# Side-chain swaps in a minibinder against a YceI-like protein

The target was a lipid/polyisoprenoid-binding YceI-like domain-containing protein from Cyclobacteriaceae: MSRFRYLLVSCFLLFSSIGYSQEFLTESGYVNFLSKASLNEFNGESKQLNGLVDLDKNLLDFYIDLNTLKTGIGLRDRHMRENYLETHKYQFAEFTGKIAEGPELKPGESRKVTAKGKFKIHGVEREIEVPGTIKRINDSNLELEANFKVILSDYKIDIPKVMFYELSEEQSVTIKATLKKK

The starting binder was a miniprotein of 65 residues: SYEDMSVDELKYHTSYAIIERYKDKIDLDGNMSPEARALMDRLYDIAMNGDDPQKELAEFVKSLQ

Structure prediction before any mutation:
């Protein structure tokens, strides 16, 4: 009697230890920023955005190695790393935030959301609100898009004023990611 | 070599050459000397209106070295 009880409890605990995680991950998310200066326009991009979305906690946690950003001009990429972002001191941009509680996101559903949280770049952290869309493709895949603006001076990112012909003070950031369940 | 660069590459390199040449006369708060402004205006005139912008920009950036 007691041996079979312990066996059934062990089997039940083994099955109950199978996680029902609502955590979704990526290491290959897409980041694009658009710089629209008065006499020039360019994009910088990376496909190495890391992120976690926890649908049970409504938590978002994203980071990117800023050294992976490319603008199509090697000298501009170097200046971005060395002179503007100072990536030897401040290697990562990071966002940690939450979305509002709501009904469970079922497979096939899309929802417009606003993420509220802390964005850190260049050693400066600010609270921001990021509008976006979350789609649950299926049980195992989440798709995310988001757009927000970065004002360089808000993060103490200085560029020479003569460069405002080539470089914008404002960056329009686009995030796109497909995240997979852990 | 500047001769092998695109117009967009030359625009960026030339802008930075102007900064380096006039860095003591340009402040971070956005005041630009008349000389630096004139060079920036010439840069964009060549890029937009030059007969051969790539060649003309290559010559221009060399003259700033």

The site joined three stretches of the target: L39 to F42, a largely helical segment from I73 to Y84, and another from P160 to L167. Nonpolar side chains such as L75, V162 and M163 lay among the charges of R76, K161 and E166.

The binder's first helix supplied most of the contacts. Its Y12 rested against target L75, R76, H79 and M163, while its K11 hydrogen-bonded to target N40 and the L39 backbone. From the second helix, Y44 hydrogen-bonded to target E166.

Every structure and every effect on binding described here was computed, not measured. Each trial began from the best design so far, called the parent sequence.

## Trial 1: D8E and D29T

In the D8E and D29T variant, the binder's predicted hold on the target was stronger. On the first helix, D8 had only grazed target I73, whereas E8 packed against it and formed a salt bridge with target R76. Loop position 29 brushed target K161 both before and after. Glutamate's extra methylene probably brought its charge within reach of the arginine, although neither swap was tested alone. Both were carried forward.

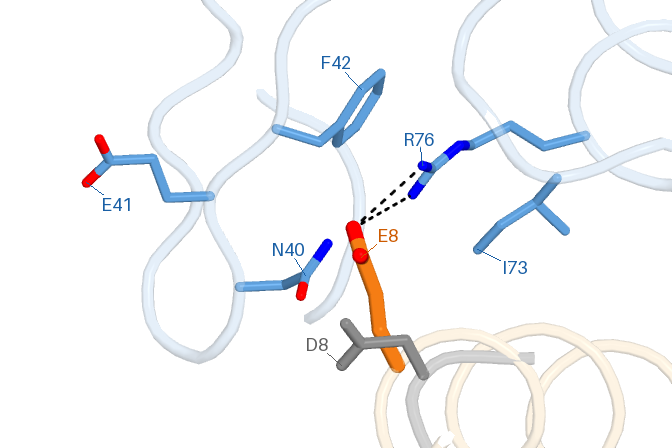
D8E is shown with the old side chain in gray, the new in orange, and target residues including N40, I73 and R76 in blue. Throughout, dashed lines are the polar contacts of just the one model drawn; the description keeps to bonds found in a majority of the models.

## Trial 2: Y16A and M40Q

According to the prediction, Y16A with M40Q made the binder about as good at holding the target as before. Alanine gave up the tyrosine's packing against target H79. On the second helix, Q40 exchanged methionine's packing on target V162 for a hydrogen bond to its backbone, and binder K11 gained a salt bridge with target E166. Gains and losses may have cancelled, and the parent sequence stayed.

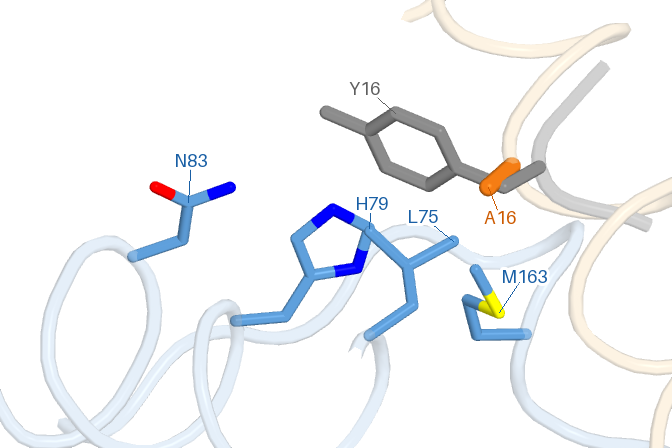
Y16A is shown beside target L75, H79 and M163.

## Trial 3: H13V and M32Y

With H13V and M32Y in place, binding was expected to decrease relative to the parent sequence. The shorter V13 lost most of histidine's contact with target L75. In the loop, Y32 still met target V162 and added packing and a backbone hydrogen bond at target K161. These additions may not have repaid the loss on the first helix. Neither swap was kept.

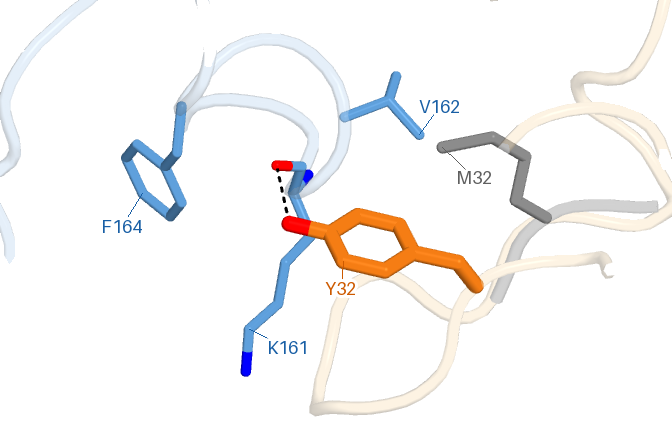
M32Y is shown beside target K161, V162 and F164.

## Trial 4: E8P, E9N and R37M

Given E8P, E9N and R37M, the binder was predicted to bind far worse, and the swaps were dropped. No reliable bound arrangement emerged. In the parent sequence, E8 and E9 had both rested on target I73, while R37 only skimmed target Y165. Proline could not retain the salt bridge to target R76 and, lacking an amide hydrogen, may have disturbed the helix.

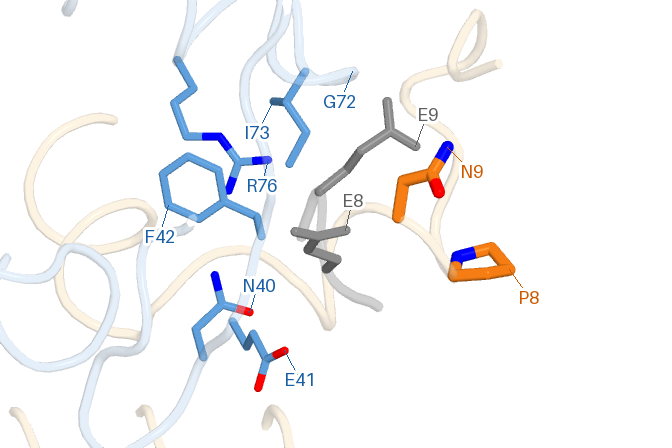
E8P and E9N are laid onto the earlier design's pose, beside target N40, I73 and R76.

## Trial 5: Y12E and Y16E

In the Y12E and Y16E variant, the modelled hold was far weaker, and the binder could not be placed with confidence. Y12 had hydrogen-bonded to target H79 and Y84 amid broad packing, and Y16 had leaned on the same histidine. Carboxylates were probably poor substitutes for rings on this partly nonpolar surface. Both tyrosines stayed.

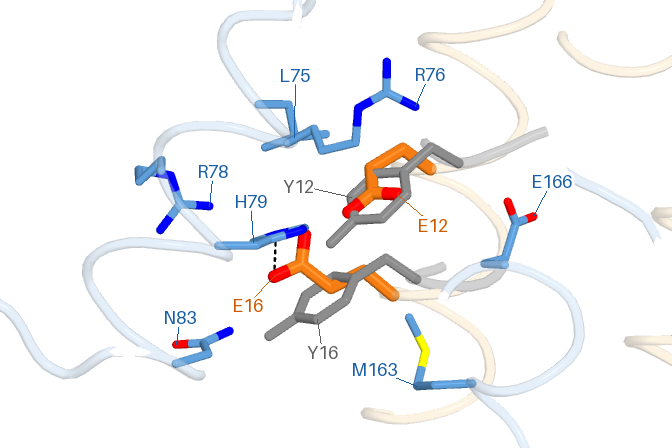
Y12E and Y16E are shown beside target L75, R76, H79 and M163.

## Trial 6: E8Y, L28E and T29Q

By the prediction, E8Y, L28E and T29Q made the binder much worse at holding the target. Y8 still packed on target I73 but offered target R76 a hydrogen bond in place of a charged partner. In the loop, E28 lost leucine's faint contact with target K161, while Q29 changed little. Binder K11 and Y12 also lost hydrogen bonds to target L39 and Y84, respectively, suggesting a wider disturbance. The variant was discarded.

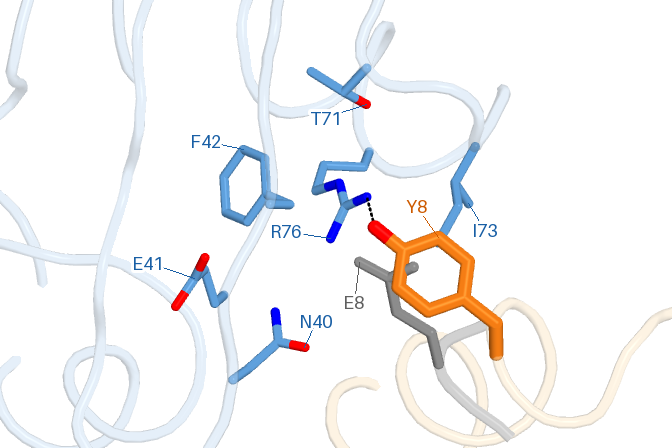
E8Y is shown beside target N40, I73 and R76.

## Trial 7: Y16A, T29E and M40Q

Once Y16A, T29E and M40Q were combined, binding was expected to increase. As in trial 2, A16 gave up packing on target H79, Q40 bonded to the backbone of target V162, and binder K11 paired with target E166. Binder I18 now also met target V162.

Only T29E distinguished the two trials, so it made the difference in this background. Attraction to target K161 was a plausible reason, but E29 scarcely reached that lysine, and the contacts left the cause unsettled. All three swaps entered the parent sequence.

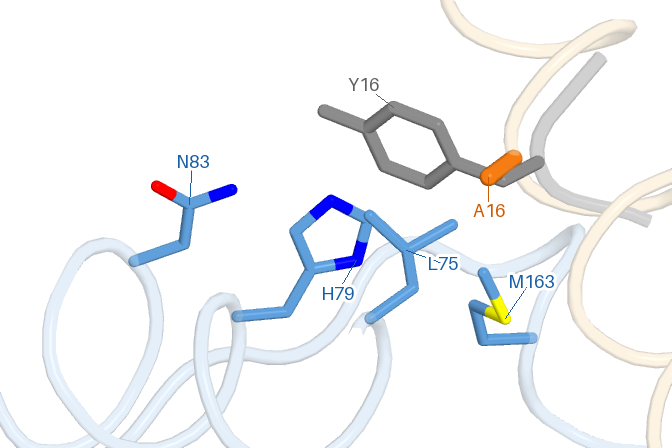
Y16A is shown beside target L75, H79, N83 and M163.

## Trial 8: K11N and A16L

A binder given K11N and A16L was predicted to bind far worse, and no dependable complex was found. The short, neutral asparagine could not reproduce lysine's salt bridge to target E166, while leucine added bulk near target L75, H79 and M163. Either could have been responsible, and neither was kept.

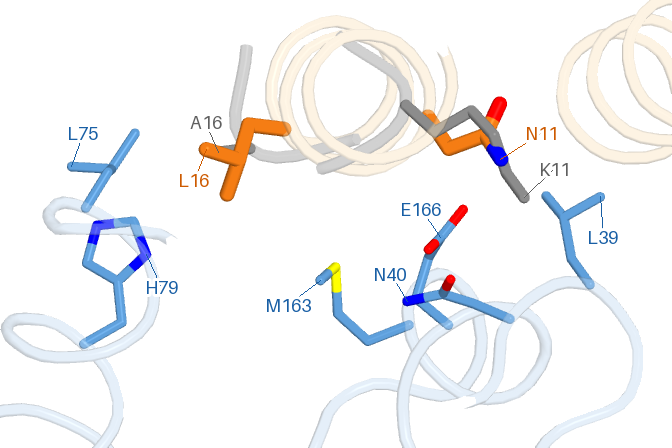
K11N and A16L are shown beside target L39, H79 and E166.

## Trial 9: K11R and K23P

In the K11R and K23P variant, the computed hold was stronger. R11 preserved the salt bridge to target E166 and hydrogen-bonded to target N40 instead of the L39 backbone. Binder E8 gained a hydrogen bond to that asparagine too. Loop position 23 had no lasting target contact in either form. Arginine's ability to serve several partners offered one explanation, though proline might have helped by stiffening the loop. Both swaps were carried forward.

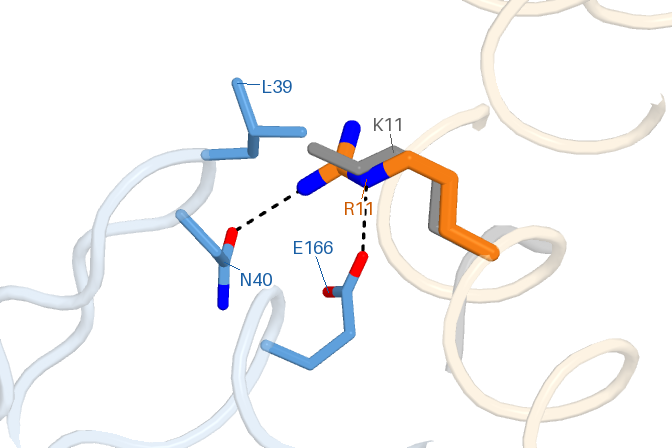
K11R is shown beside target L39, N40 and E166.

## Trial 10: Y12M, A16Q and Y44L

According to the prediction, Y12M, A16Q and Y44L left the binder far worse at holding the target. M12 retained packing only on target R76 and M163, losing the hydrogen bonds to target H79 and Y84, and L44 lost the bond to target E166. A new bond from Q16 to target H79 apparently could not make up for the missing tyrosines. The parent sequence stood.

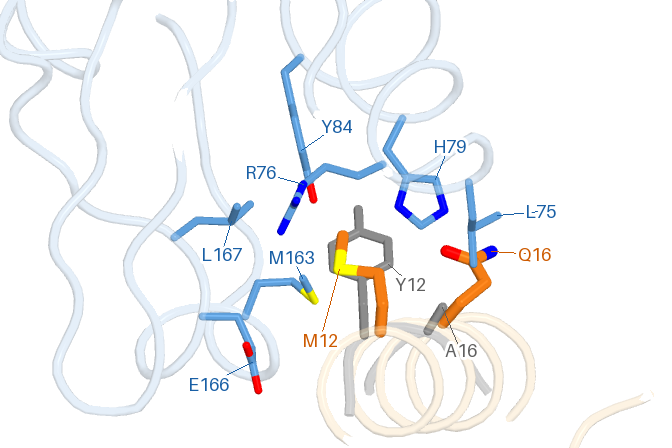
Y12M and A16Q are shown beside target R76, H79, Y84 and M163.

## Trial 11: Y12E, S15W and Q40I

With Y12E, S15W and Q40I, binding was expected to fall far below that of the parent sequence. E12 lay against target I73 and R76 without tyrosine's hydrogen bonds, and I40 had no side-chain donor for the backbone of target V162. W15 spread across target V162, M163 and E166, and binder E29 formed a salt bridge with target K161, but the losses seemingly counted for more. The swaps were dropped.

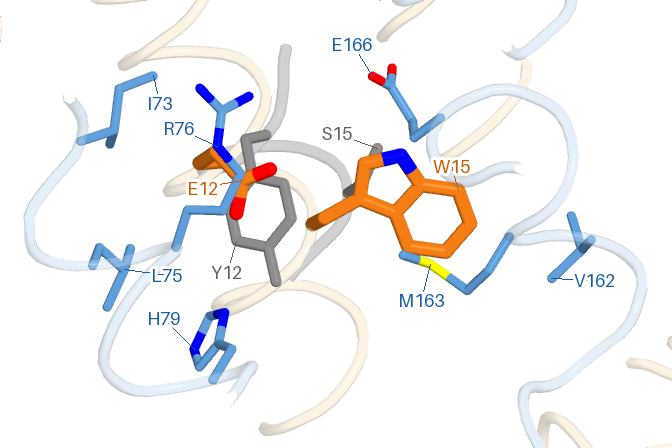
Y12E and S15W are shown beside target I73, R76, V162 and M163.

## Trial 12: E9I, I26W and Q40F

Given E9I, I26W and Q40F, the binder was predicted to bind much worse. I9 met target I73 as glutamate had, and W26 brought a previously unengaged loop position against target Y84 and P160. However, F40 lost the hydrogen bond to target V162, and binder E8 and Y12 lost theirs to target N40 and Y84. Added nonpolar bulk may have come at the expense of polar fit. None was retained.

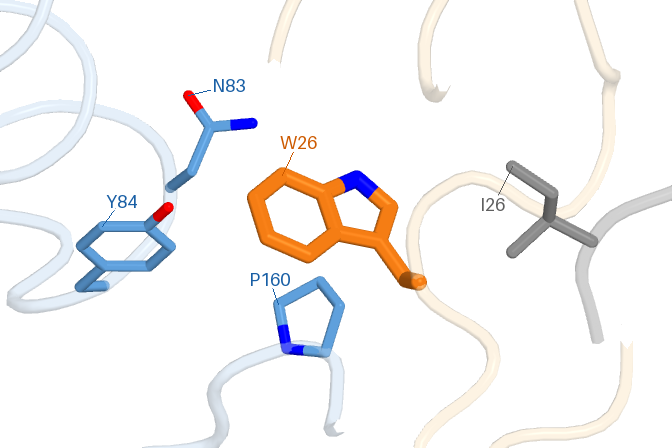
I26W is shown beside target N83, Y84 and P160, with the old binder laid onto the new pose.

## Trial 13: E8D and R11G

In the E8D and R11G variant, the predicted hold was weaker. The salt bridges to target R76 and E166 disappeared, along with both hydrogen bonds to target N40. The binder shifted, and its Y12 parted from target Y84, M163 and L167. The long charged side chains had probably helped to position the first helix, and they remained in the parent sequence.

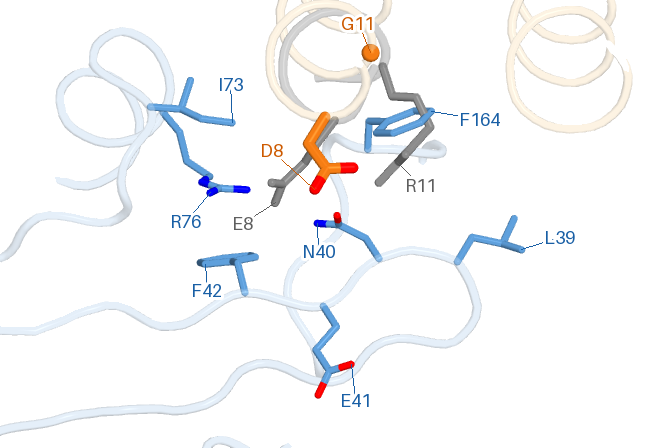
E8D and R11G are shown beside target N40, I73, R76 and F164.

## Trial 14: A16W, Y44M and D51E

As modelled, A16W, Y44M and D51E made the binder far worse at holding the target. W16 gained packing on target H79, N83 and Y84. M44 still lay against target L39 and Y165 but lost tyrosine's hydrogen bond to target E166, while loop position 51 stayed out of steady contact. The lost bond or the bulky indole could have been the cause. The variant was set aside.

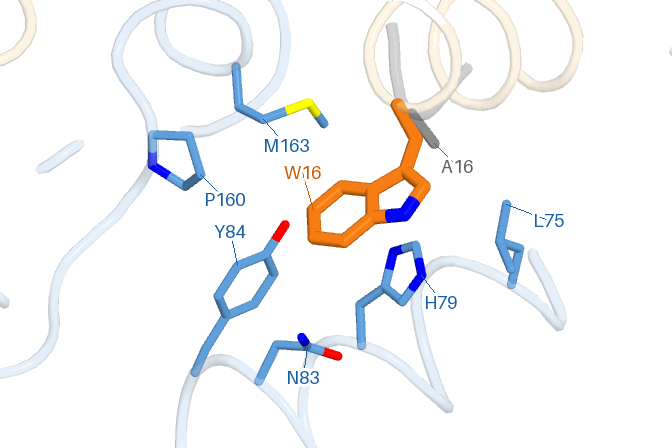
A16W is shown beside target H79, N83 and Y84.

## Trial 15: E8R and H13F

Once E8R and H13F were introduced, binding was expected to drop sharply, and the binder's placement became uncertain. Arginine put a positive charge where E8 had paired with target R76, making repulsion plausible. The effect of replacing H13, which had rested on target L75, could not be separated from this. Neither swap was kept.

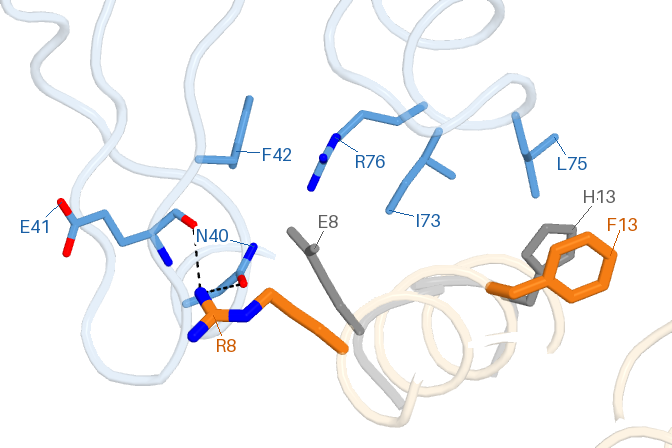
E8R and H13F are shown beside target N40, L75 and R76.

## Trial 16: Y12W, H13Y and M32E

A binder carrying Y12W, H13Y and M32E was predicted to bind far worse. W12 packed widely, reaching target F42 and E166, and kept the hydrogen bond to target H79 but not that to Y84. Y13 still met target L75, E32 lost methionine's contact with target V162, and binder E8 lost its bond to target N40. The larger ring apparently did not offset these losses, and the parent sequence stayed.

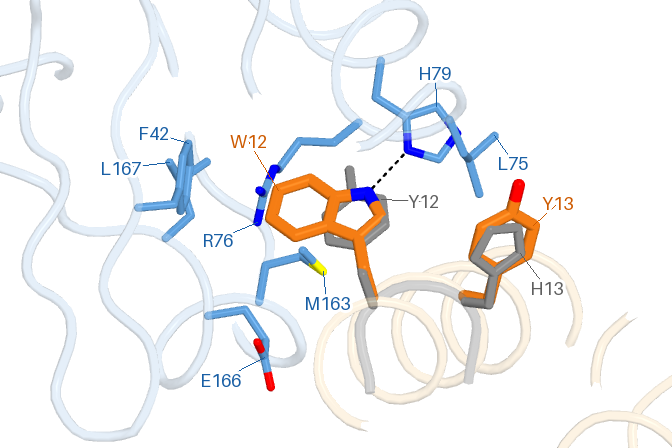
Y12W and H13Y are shown beside target F42, L75, H79 and M163.

## Trial 17: E8N and R11Y

In the E8N and R11Y variant, the computed hold was far weaker, with no trustworthy bound structure. Both new side chains were capable of hydrogen bonding, but neither carried the charge that had complemented target R76 or E166. Polarity alone seemed insufficient for this pair, and the swaps were dropped.

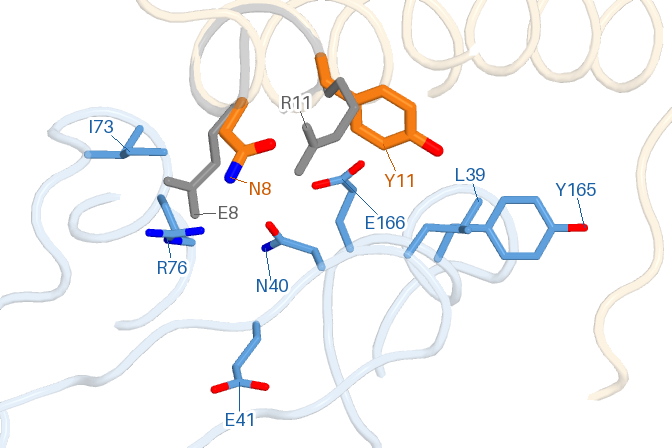
E8N and R11Y are laid onto the earlier design's pose, beside target N40, R76 and E166.

## Trial 18: E8T and H13L

According to the prediction, E8T with H13L made the binder much worse at holding the target. T8 merely grazed target N40 and I73 and made no salt bridge, L13 had little contact with target L75, and binder Y12 lost its bond to target Y84. Threonine probably lacked both reach and charge, though leucine may have contributed. Neither was kept.

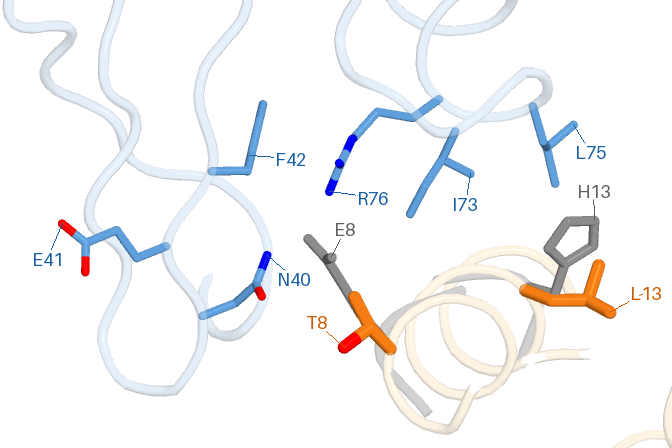
E8T and H13L are shown beside target N40, I73, L75 and R76.

## The resulting binder

The best design came from trial 9 and carried D8E, K11R, Y16A, K23P, D29E and M40Q. It was predicted to bind far better than the starting binder, with a confidently modelled interface.

Its sequence was: SYEDMSVEELRYHTSAAIIERYPDKIDLEGNMSPEARALQDRLYDIAMNGDDPQKELAEFVKSLQ

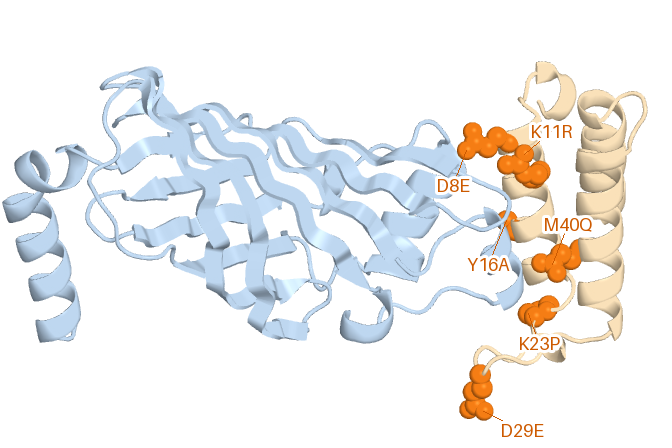
The whole final complex is shown with the target in pale blue, the binder in pale orange, and side chains that differ from the start as orange spheres.

## What the target wanted from a binder

The predictions favored tyrosine at binder position 12, combining broad packing with hydrogen bonds to target H79 and Y84. Beside it they favored long charged side chains: glutamate at 8 for target R76 and arginine at 11 for target E166, both also bonding to target N40. On the second helix, the preferred design used Q40 to bond to the backbone of target V162 and Y44 to bond to target E166. Binder I18, I19 and M32 gave target V162 nonpolar cover, and binder H13 rested on target L75. Alanine sufficed at 16, and glutamate was preferred to threonine at 29.

The predictions disfavored variants that shortened, neutralized or reversed the charged side chain at 8, removed the charge at 11, or replaced Y12, H13 or Y44. Large aromatic residues at 15, 16, 26 or 40 did not rescue variants that had lost hydrogen bonds. Because the swaps came in groups, most of these preferences were inferences, but together they favored preserving the salt bridges and hydrogen bonds over adding bulk.